The target was a DUF6894 domain-containing protein with the sequence: MTQVFFHCSNDDEILIDRRGTSVCDLSEARDHATRVMHALISAETEEDWRDWVLHVADDLDEEIFAVPFSSVLGPMH

The starting antibody Fv, numbered sequentially along each chain, was: VH: QVQLQQWGAGLLKPSETLSLTCAVYGGSFVVVDLSWIRQPPGKGLEWIGEIDFSGSTNYNPSLKSRVTMSVDTSKNQFSLKVSSVTAADTAVYFCARADMFDIDSNVWGKGTTVTVSS VL: QSVLTQPPSASGTPGQRVSISCSGSSSNIGAFDVWWYQQLPGTAPKLLIFANNQRPSGVPDRFSGSKSGTSASLAISGLRSEDEADYYCAALGSNSNMTVFGTGTKVTVL

Co-folded model of the target and the binder:
């Protein structure tokens, strides 16, 4: 188990994860990242999330991986 | 500013079920963790459990068999039930909200005094 | 149940520095951030320090936190009469993702 942080940003704004989350492995971290993105998209329907990226970092603020919000947004027709 | 208001029955007999509710004002349920903490008279804080924003629950192992927490997002409320109470459950019960991104919206309710008669 | 160990009390005169230790293990403080709460008499706890050493808005910089290994410390410099309160550390425990609170320290201003 290790603590990881889920920061979200676009060119203009940043949402800094102040709490962190305990995860056992990268698969769990990726699943949690997906849940955070879905929650934000559902709650902030007027925000255009297509340019946002979720950055998963360790407790030293070193990026482990990043996931674009577009990866959980379906294609638009 | 985010505020919590909590309520519930404060005087119980042994074996009854404690039931408390906490309402969130001025804040969302988006990416927040919602928790209950208790403090016996003159004693320290004991974490009871939490519901995270995905609906997952984590309970203190010493209480897990008797504790249930729930969320009603349509009312911005969350609740605690503790079954089979005894005098050891006498305490002030606090609800608390922790926002993932806005540290200044991390707040506790004022507390509800629960007394279990002997 | 795990608990973080704090001294039961600490005291000082106005203007002095008071430090409060918080001792845990590799499964809590050793792996996760430490949070500190202030509980003024008759009130609910209030967040004082998060992420080991960071202050929320409105918390004066005379409050500082640190962490080393499996231990953490809260320091109050320039002690004031309004700092008389109970102080609790807290951290996640890895096994159940539960919050573990410290035993609490009563700070008295002499």

All structures and binding effects described here were predicted by computation, and none was measured.

The first mutant carried heavy S56→I in CDR-H2, where the serine had no consistent contact with the target. Scoring this substitution suggested much better binding. The isoleucine only grazed target R35, and the binder shifted its position on the target. So light a contact did not by itself explain the gain, to which the shift may have contributed. Heavy I56 was carried forward.

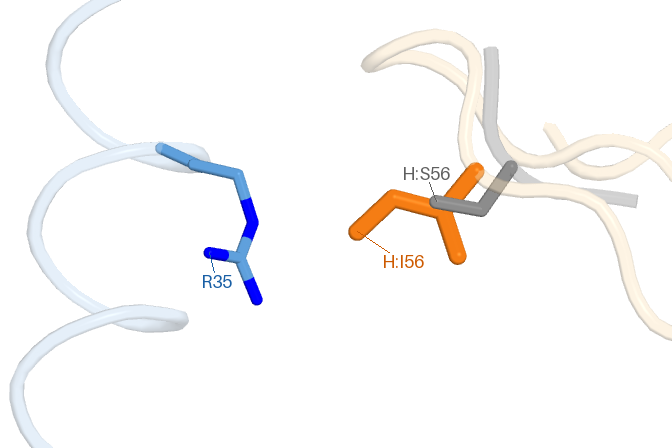
Heavy S56→I beside target R35, with the old side chain in gray, the new one in orange and the target in blue. Throughout, dashed lines are the polar contacts of just the one model drawn; the text follows the consensus of the predictions, so the two can differ.

Heavy I103→L altered a CDR-H3 residue that lay against target R18. This mutant was predicted to bind less avidly than the best design so far. Leucine still met R18, but light F50 lost its contact with that arginine, and heavy M100 lost target V36. Moving the side-chain branch may have disturbed the neighboring packing. Isoleucine was retained.

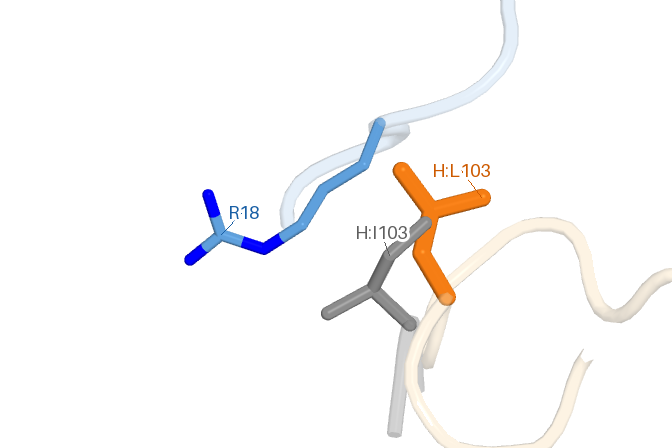
Heavy I103→L beside target R18.

Heavy M100→L replaced a CDR-H3 methionine that touched target D17 and V36 and formed a main-chain hydrogen bond with the target R18 backbone. According to the prediction, the substitution made the binder much worse at holding the target. Leucine kept the hydrogen bond and the D17 contact but lost V36, probably because its shorter, branched side chain could not reach the target helix. It was not kept.

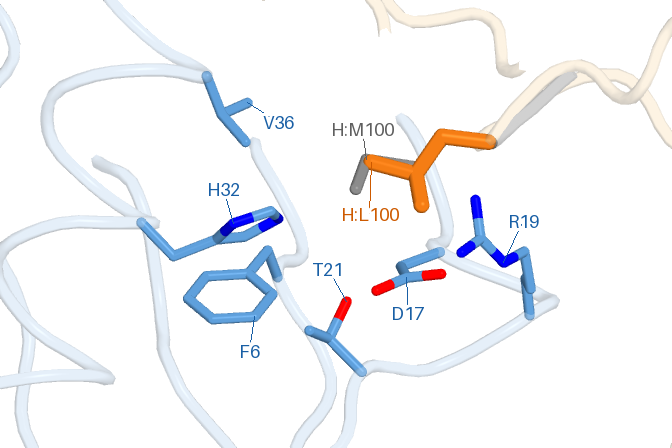
Heavy M100→L among target F6, D17, R19, T21, H32 and V36.

Light N97→L changed a CDR-L3 asparagine in marginal contact with target S22. Under this substitution, the predicted affinity fell sharply. The mutant could not be placed on the target with confidence and was set aside. The position may favor a polar side chain, but the faint original contact did not explain so large a loss.

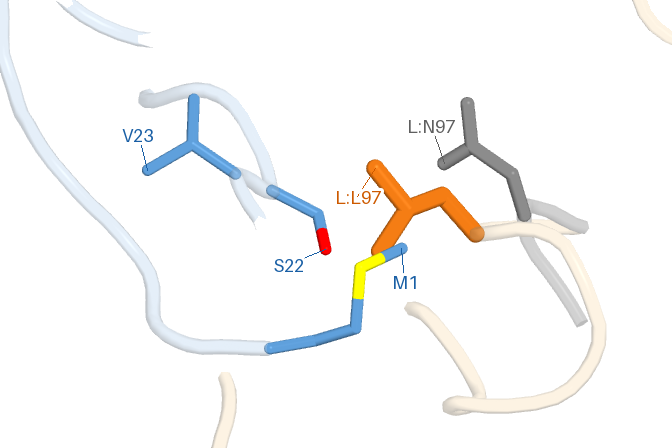
Light N97→L laid onto the earlier design's pose, near target M1, S22 and V23.

The next mutant combined heavy V30→K in CDR-H1 with light F32→Y in CDR-L1. The valine had rested on target L40 and A43, and the phenylalanine on target M1, Q3 and S22. The computed effect on target engagement was a large reduction, and no reliable binding arrangement emerged. A charge against a nonpolar patch or a poorly accommodated hydroxyl could have been responsible, but the two were not separated. Neither substitution was retained.

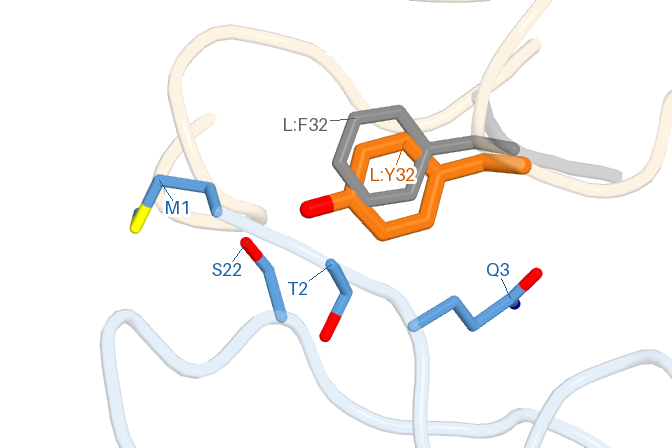
Light F32→Y laid onto the earlier design's pose, near target M1, T2, Q3 and S22.

Heavy F53→Y added a hydroxyl to the CDR-H2 ring that lay across the helical target residues H32, R35, V36 and A39. Owing to this substitution, the modelled complex weakened greatly. Tyrosine kept all of these contacts except H32, while heavy S54 ceased to pack against target R35. The site apparently had little room for a polar group at the ring tip, and phenylalanine stayed.

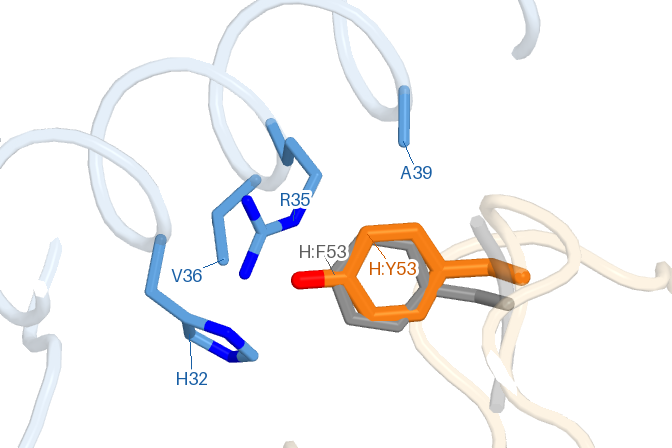
Heavy F53→Y against target H32, R35, V36 and A39.

Heavy A98→S was paired with heavy M100→L in CDR-H3. The alanine had brushed target R19, while the methionine had contacted target D17, V36 and the R18 backbone. Scoring the pair suggested poorer binding. Heavy S98 formed a backbone hydrogen bond with R19, and heavy L100 exchanged the V36 contact for R19. Elsewhere, light N97 gained a hydrogen bond to target S22, and heavy S54 lost its packing against target R35. The loss was smaller than with heavy M100→L alone, so the serine may have compensated in part through the new hydrogen bonds. The pair was dropped.

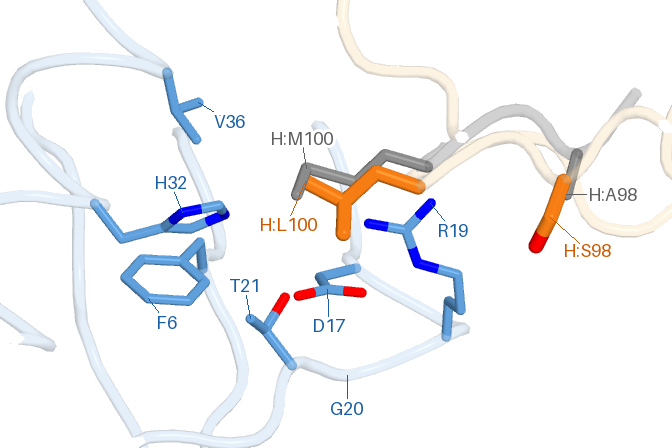
Heavy A98→S and M100→L, with target residues including D17, R19 and V36.

Light A31→G removed a methyl group from a CDR-L1 residue that scarcely reached target Q3. This mutant was expected to bind about as well as the best design so far. Glycine kept the same faint contact, suggesting that the methyl group contributed little. The substitution was not adopted.

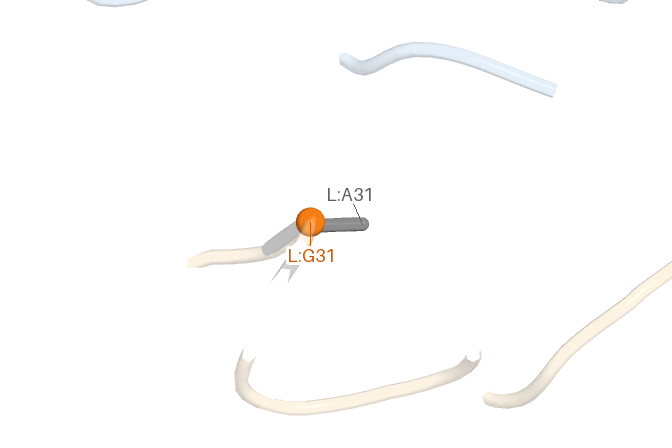
Light A31→G, with no target residue close enough to be drawn.

Heavy M100→K was introduced together with light L92→T in CDR-L3. The methionine had contacted target D17, V36 and the R18 backbone, and the leucine had skimmed target S22. According to the prediction, the pair made the binder better at holding the target. Lysine kept the backbone hydrogen bond, packed against target F6 and D17, formed a salt bridge with D17 and donated a hydrogen bond to target T21. Heavy V31 also gained contact with target V36, whereas light T92 remained marginal. A long, unbranched side chain delivering a positive charge to D17 was a plausible explanation, although the threonine's share was not isolated. Both substitutions were carried forward.

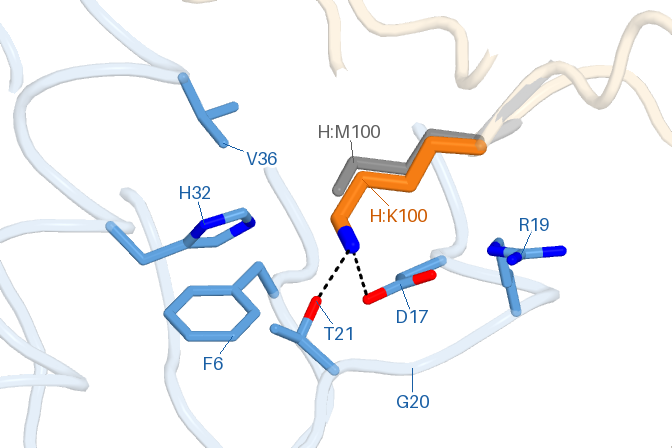
Heavy M100→K, with target residues including F6, D17, T21 and V36.

Heavy F53→S removed the ring that covered target H32, R35, V36 and A39. Under this substitution, the computed affinity dropped steeply. Serine made no lasting contact, and heavy S54 lost both its hydrogen bond and its packing with R35, although heavy I56 settled against that arginine. Taken with the tyrosine result, this suggested that the helix face needed a large, wholly nonpolar partner. Phenylalanine was retained.

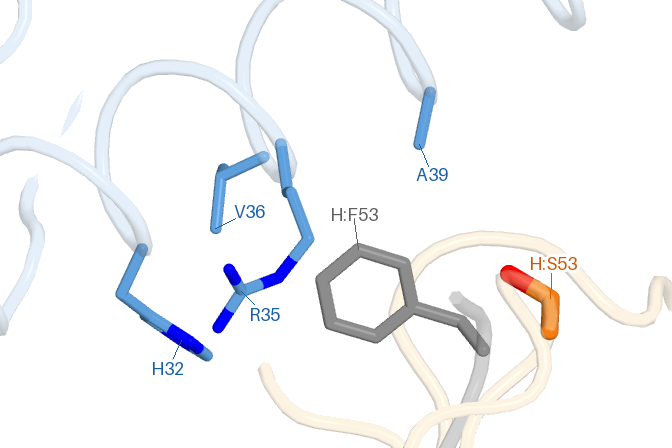
Heavy F53→S beside target H32, R35, V36 and A39.

Heavy K100→L replaced the lysine that engaged target F6, D17, T21 and the R18 backbone. The predicted effect on target engagement was a large reduction relative to the best design so far. Leucine kept the backbone hydrogen bond and touched target D17 and R19, and heavy I56 gained packing with target R35. However, the salt bridge, the T21 hydrogen bond and the F6 contact disappeared. Because light T92 was unchanged, the comparison supported a direct role for the lysine, which was kept.

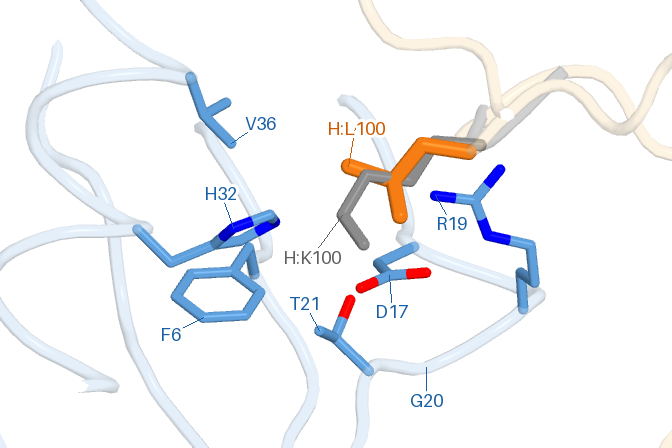
Heavy K100→L, with target residues including F6, D17, R19 and T21.

Heavy F101→Y modified the CDR-H3 ring that sat against target loop residues L15, I16 and D17 and helical L40. With this substitution, the modelled complex remained about as stable as before. Tyrosine preserved the loop contacts and added a hydrogen bond to the target F6 backbone, but lost L40. The polar gain and nonpolar loss may have cancelled out. Phenylalanine remained in the design.

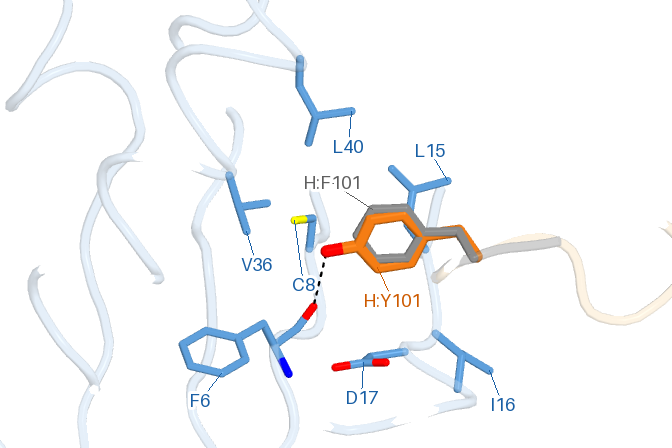
Heavy F101→Y, with target residues including F6, L15, I16, D17 and L40.

Heavy D33→Y exchanged a CDR-H1 aspartate that packed against target R19 and formed a salt bridge with it. Scoring the substitution suggested better binding. Tyrosine gave up the salt bridge but still lay against R19. Heavy K100 gained a hydrogen bond to target H32 and contact with target V36, which heavy V31 lost, and heavy I56 packed against target R35. Aromatic rings can stack favorably on arginine, and this one may also have seated its neighbors better. Heavy Y33 was carried forward.

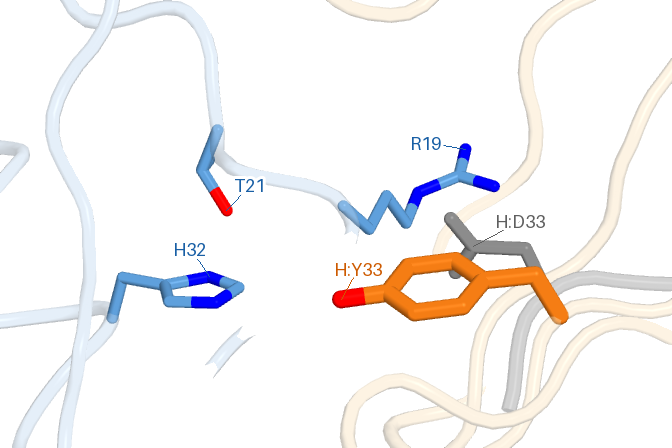
Heavy D33→Y near target R19, T21 and H32.

Heavy F101→R and heavy I103→F were tested together in CDR-H3. The original phenylalanine had contacted target L15, I16, D17 and L40, and the isoleucine target R18. This mutant was predicted to bind far less avidly than the best design so far, and its position on the target was uncertain. Either a charge in a largely hydrophobic site or extra bulk beside R18 could have caused the loss. Both substitutions were discarded.

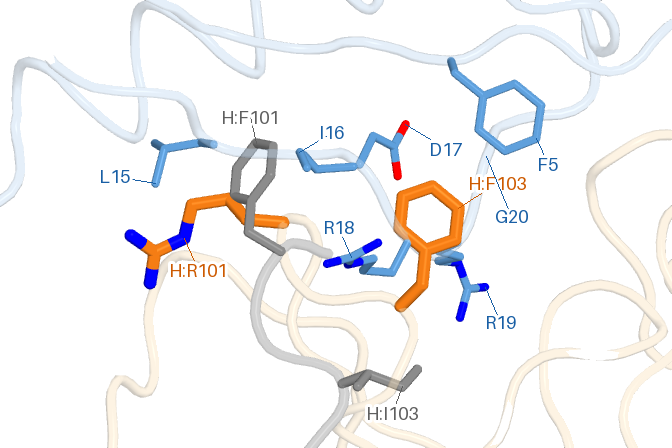
Heavy F101→R and I103→F laid onto the earlier design's pose, with target residues including L15, I16, D17 and R18.

Heavy A98→P changed the CDR-H3 alanine that lightly touched target R19. According to the prediction, it left the binder much worse at holding the target. Proline was just as marginal at R19, but heavy V30 lost target L40, and heavy F53 lost target H32 and R35. Since these losses lay in other loops, proline's constrained backbone may have altered how the heavy chain met the helix. Alanine was retained.

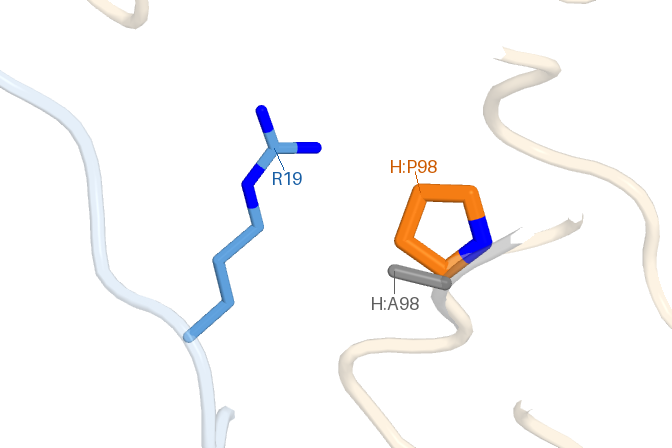
Heavy A98→P beside target R19.

Heavy V31→D in CDR-H1 was combined with heavy F101→L. Both original residues had touched target L40, and the phenylalanine had also covered target L15, I16 and D17. Under these substitutions, the expected affinity declined sharply, and no dependable model of the complex was obtained. A carboxylate beside L40 and the loss of the ring could each have weakened the hydrophobic packing, but their effects could not be distinguished. Neither was kept.

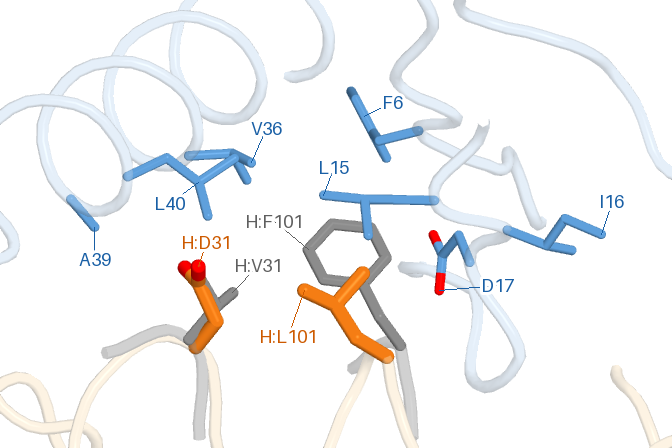
Heavy V31→D and F101→L laid onto the earlier design's pose, with target residues including L15, I16, D17 and L40.

Heavy Y33→E placed an acid where the tyrosine had rested on target R19. Modelled target engagement was reduced relative to the best design so far. Glutamate packed against R19 and formed a salt bridge with it, and heavy V31 regained target V36. Heavy K100, however, lost its contacts with target F6, H32 and V36. As with aspartate, charge pairing seemed to be worth less than the ring and its apparent support of the lysine. Tyrosine stayed.

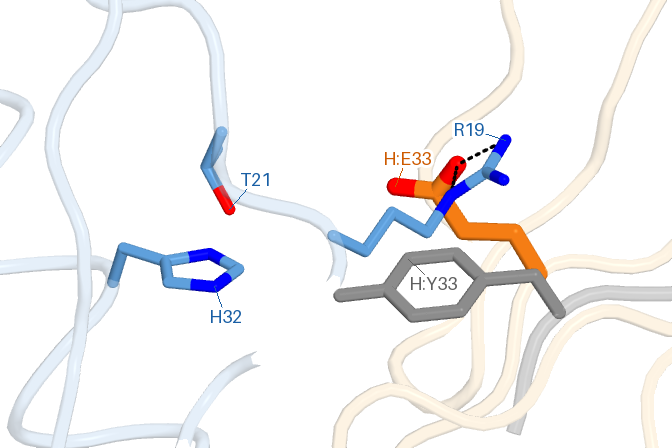
Heavy Y33→E near target R19, T21 and H32.

Heavy Y33→T put a small, neutral side chain in place of the same ring on target R19. Owing to this substitution, the predicted complex weakened. Threonine still touched R19 and heavy V31 regained target V36, but heavy K100 lost V36 and heavy I56 lost its packing with target R35. The advantage of tyrosine therefore probably came from its large aromatic side chain more than from the absence of charge. Threonine was not adopted.

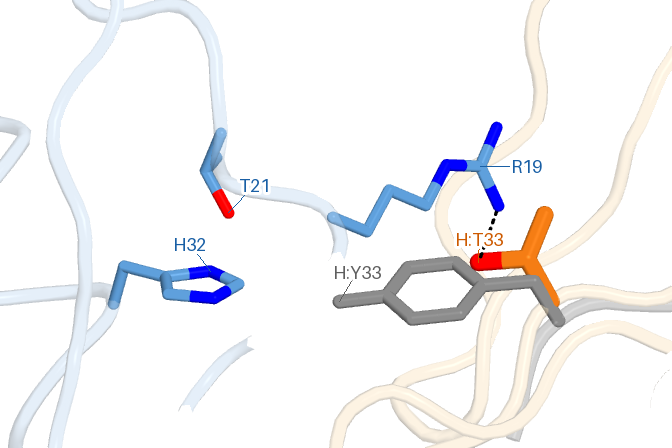
Heavy Y33→T near target R19, T21 and H32.

The best design overall carried heavy D33→Y, S56→I and M100→K together with light L92→T. It had a confidently modelled interface and was predicted to bind far better than the starting Fv.

Its sequence was: VH: QVQLQQWGAGLLKPSETLSLTCAVYGGSFVVVYLSWIRQPPGKGLEWIGEIDFSGITNYNPSLKSRVTMSVDTSKNQFSLKVSSVTAADTAVYFCARADKFDIDSNVWGKGTTVTVSS VL: QSVLTQPPSASGTPGQRVSISCSGSSSNIGAFDVWWYQQLPGTAPKLLIFANNQRPSGVPDRFSGSKSGTSASLAISGLRSEDEADYYCAATGSNSNMTVFGTGTKVTVL

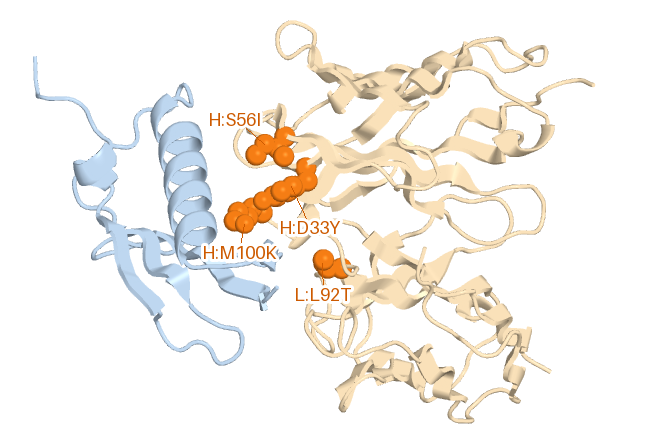
The whole final complex, with the target in pale blue, the binder in pale orange and the side chains that differ from the start as orange spheres.

Overall, the predictions favored a binder that engaged the target's L15–R19 loop and H32–L40 helix mainly through its heavy chain. At the loop, they favored a long, positively charged lysine at heavy 100, paired with target D17, and a tyrosine ring at heavy 33 against target R19, which heavy E50 and light W35 also contacted. Heavy 101 accepted either phenylalanine or tyrosine, and isoleucine at heavy 103 suited target R18. Along the helix, they favored nonpolar side chains: phenylalanine at heavy 53 and isoleucine at heavy 56, with valines retained at heavy 30 and 31. Light F32 covered target M1, Q3 and S22.

The predictions disfavored leucine at heavy 100, heavy 103 or light 97, tyrosine or serine at heavy 53, proline at heavy 98, and acidic or small residues at heavy 33. Charged residues at heavy 30, 31 and 101 also appeared unfavorable, although each was tested only alongside a second substitution.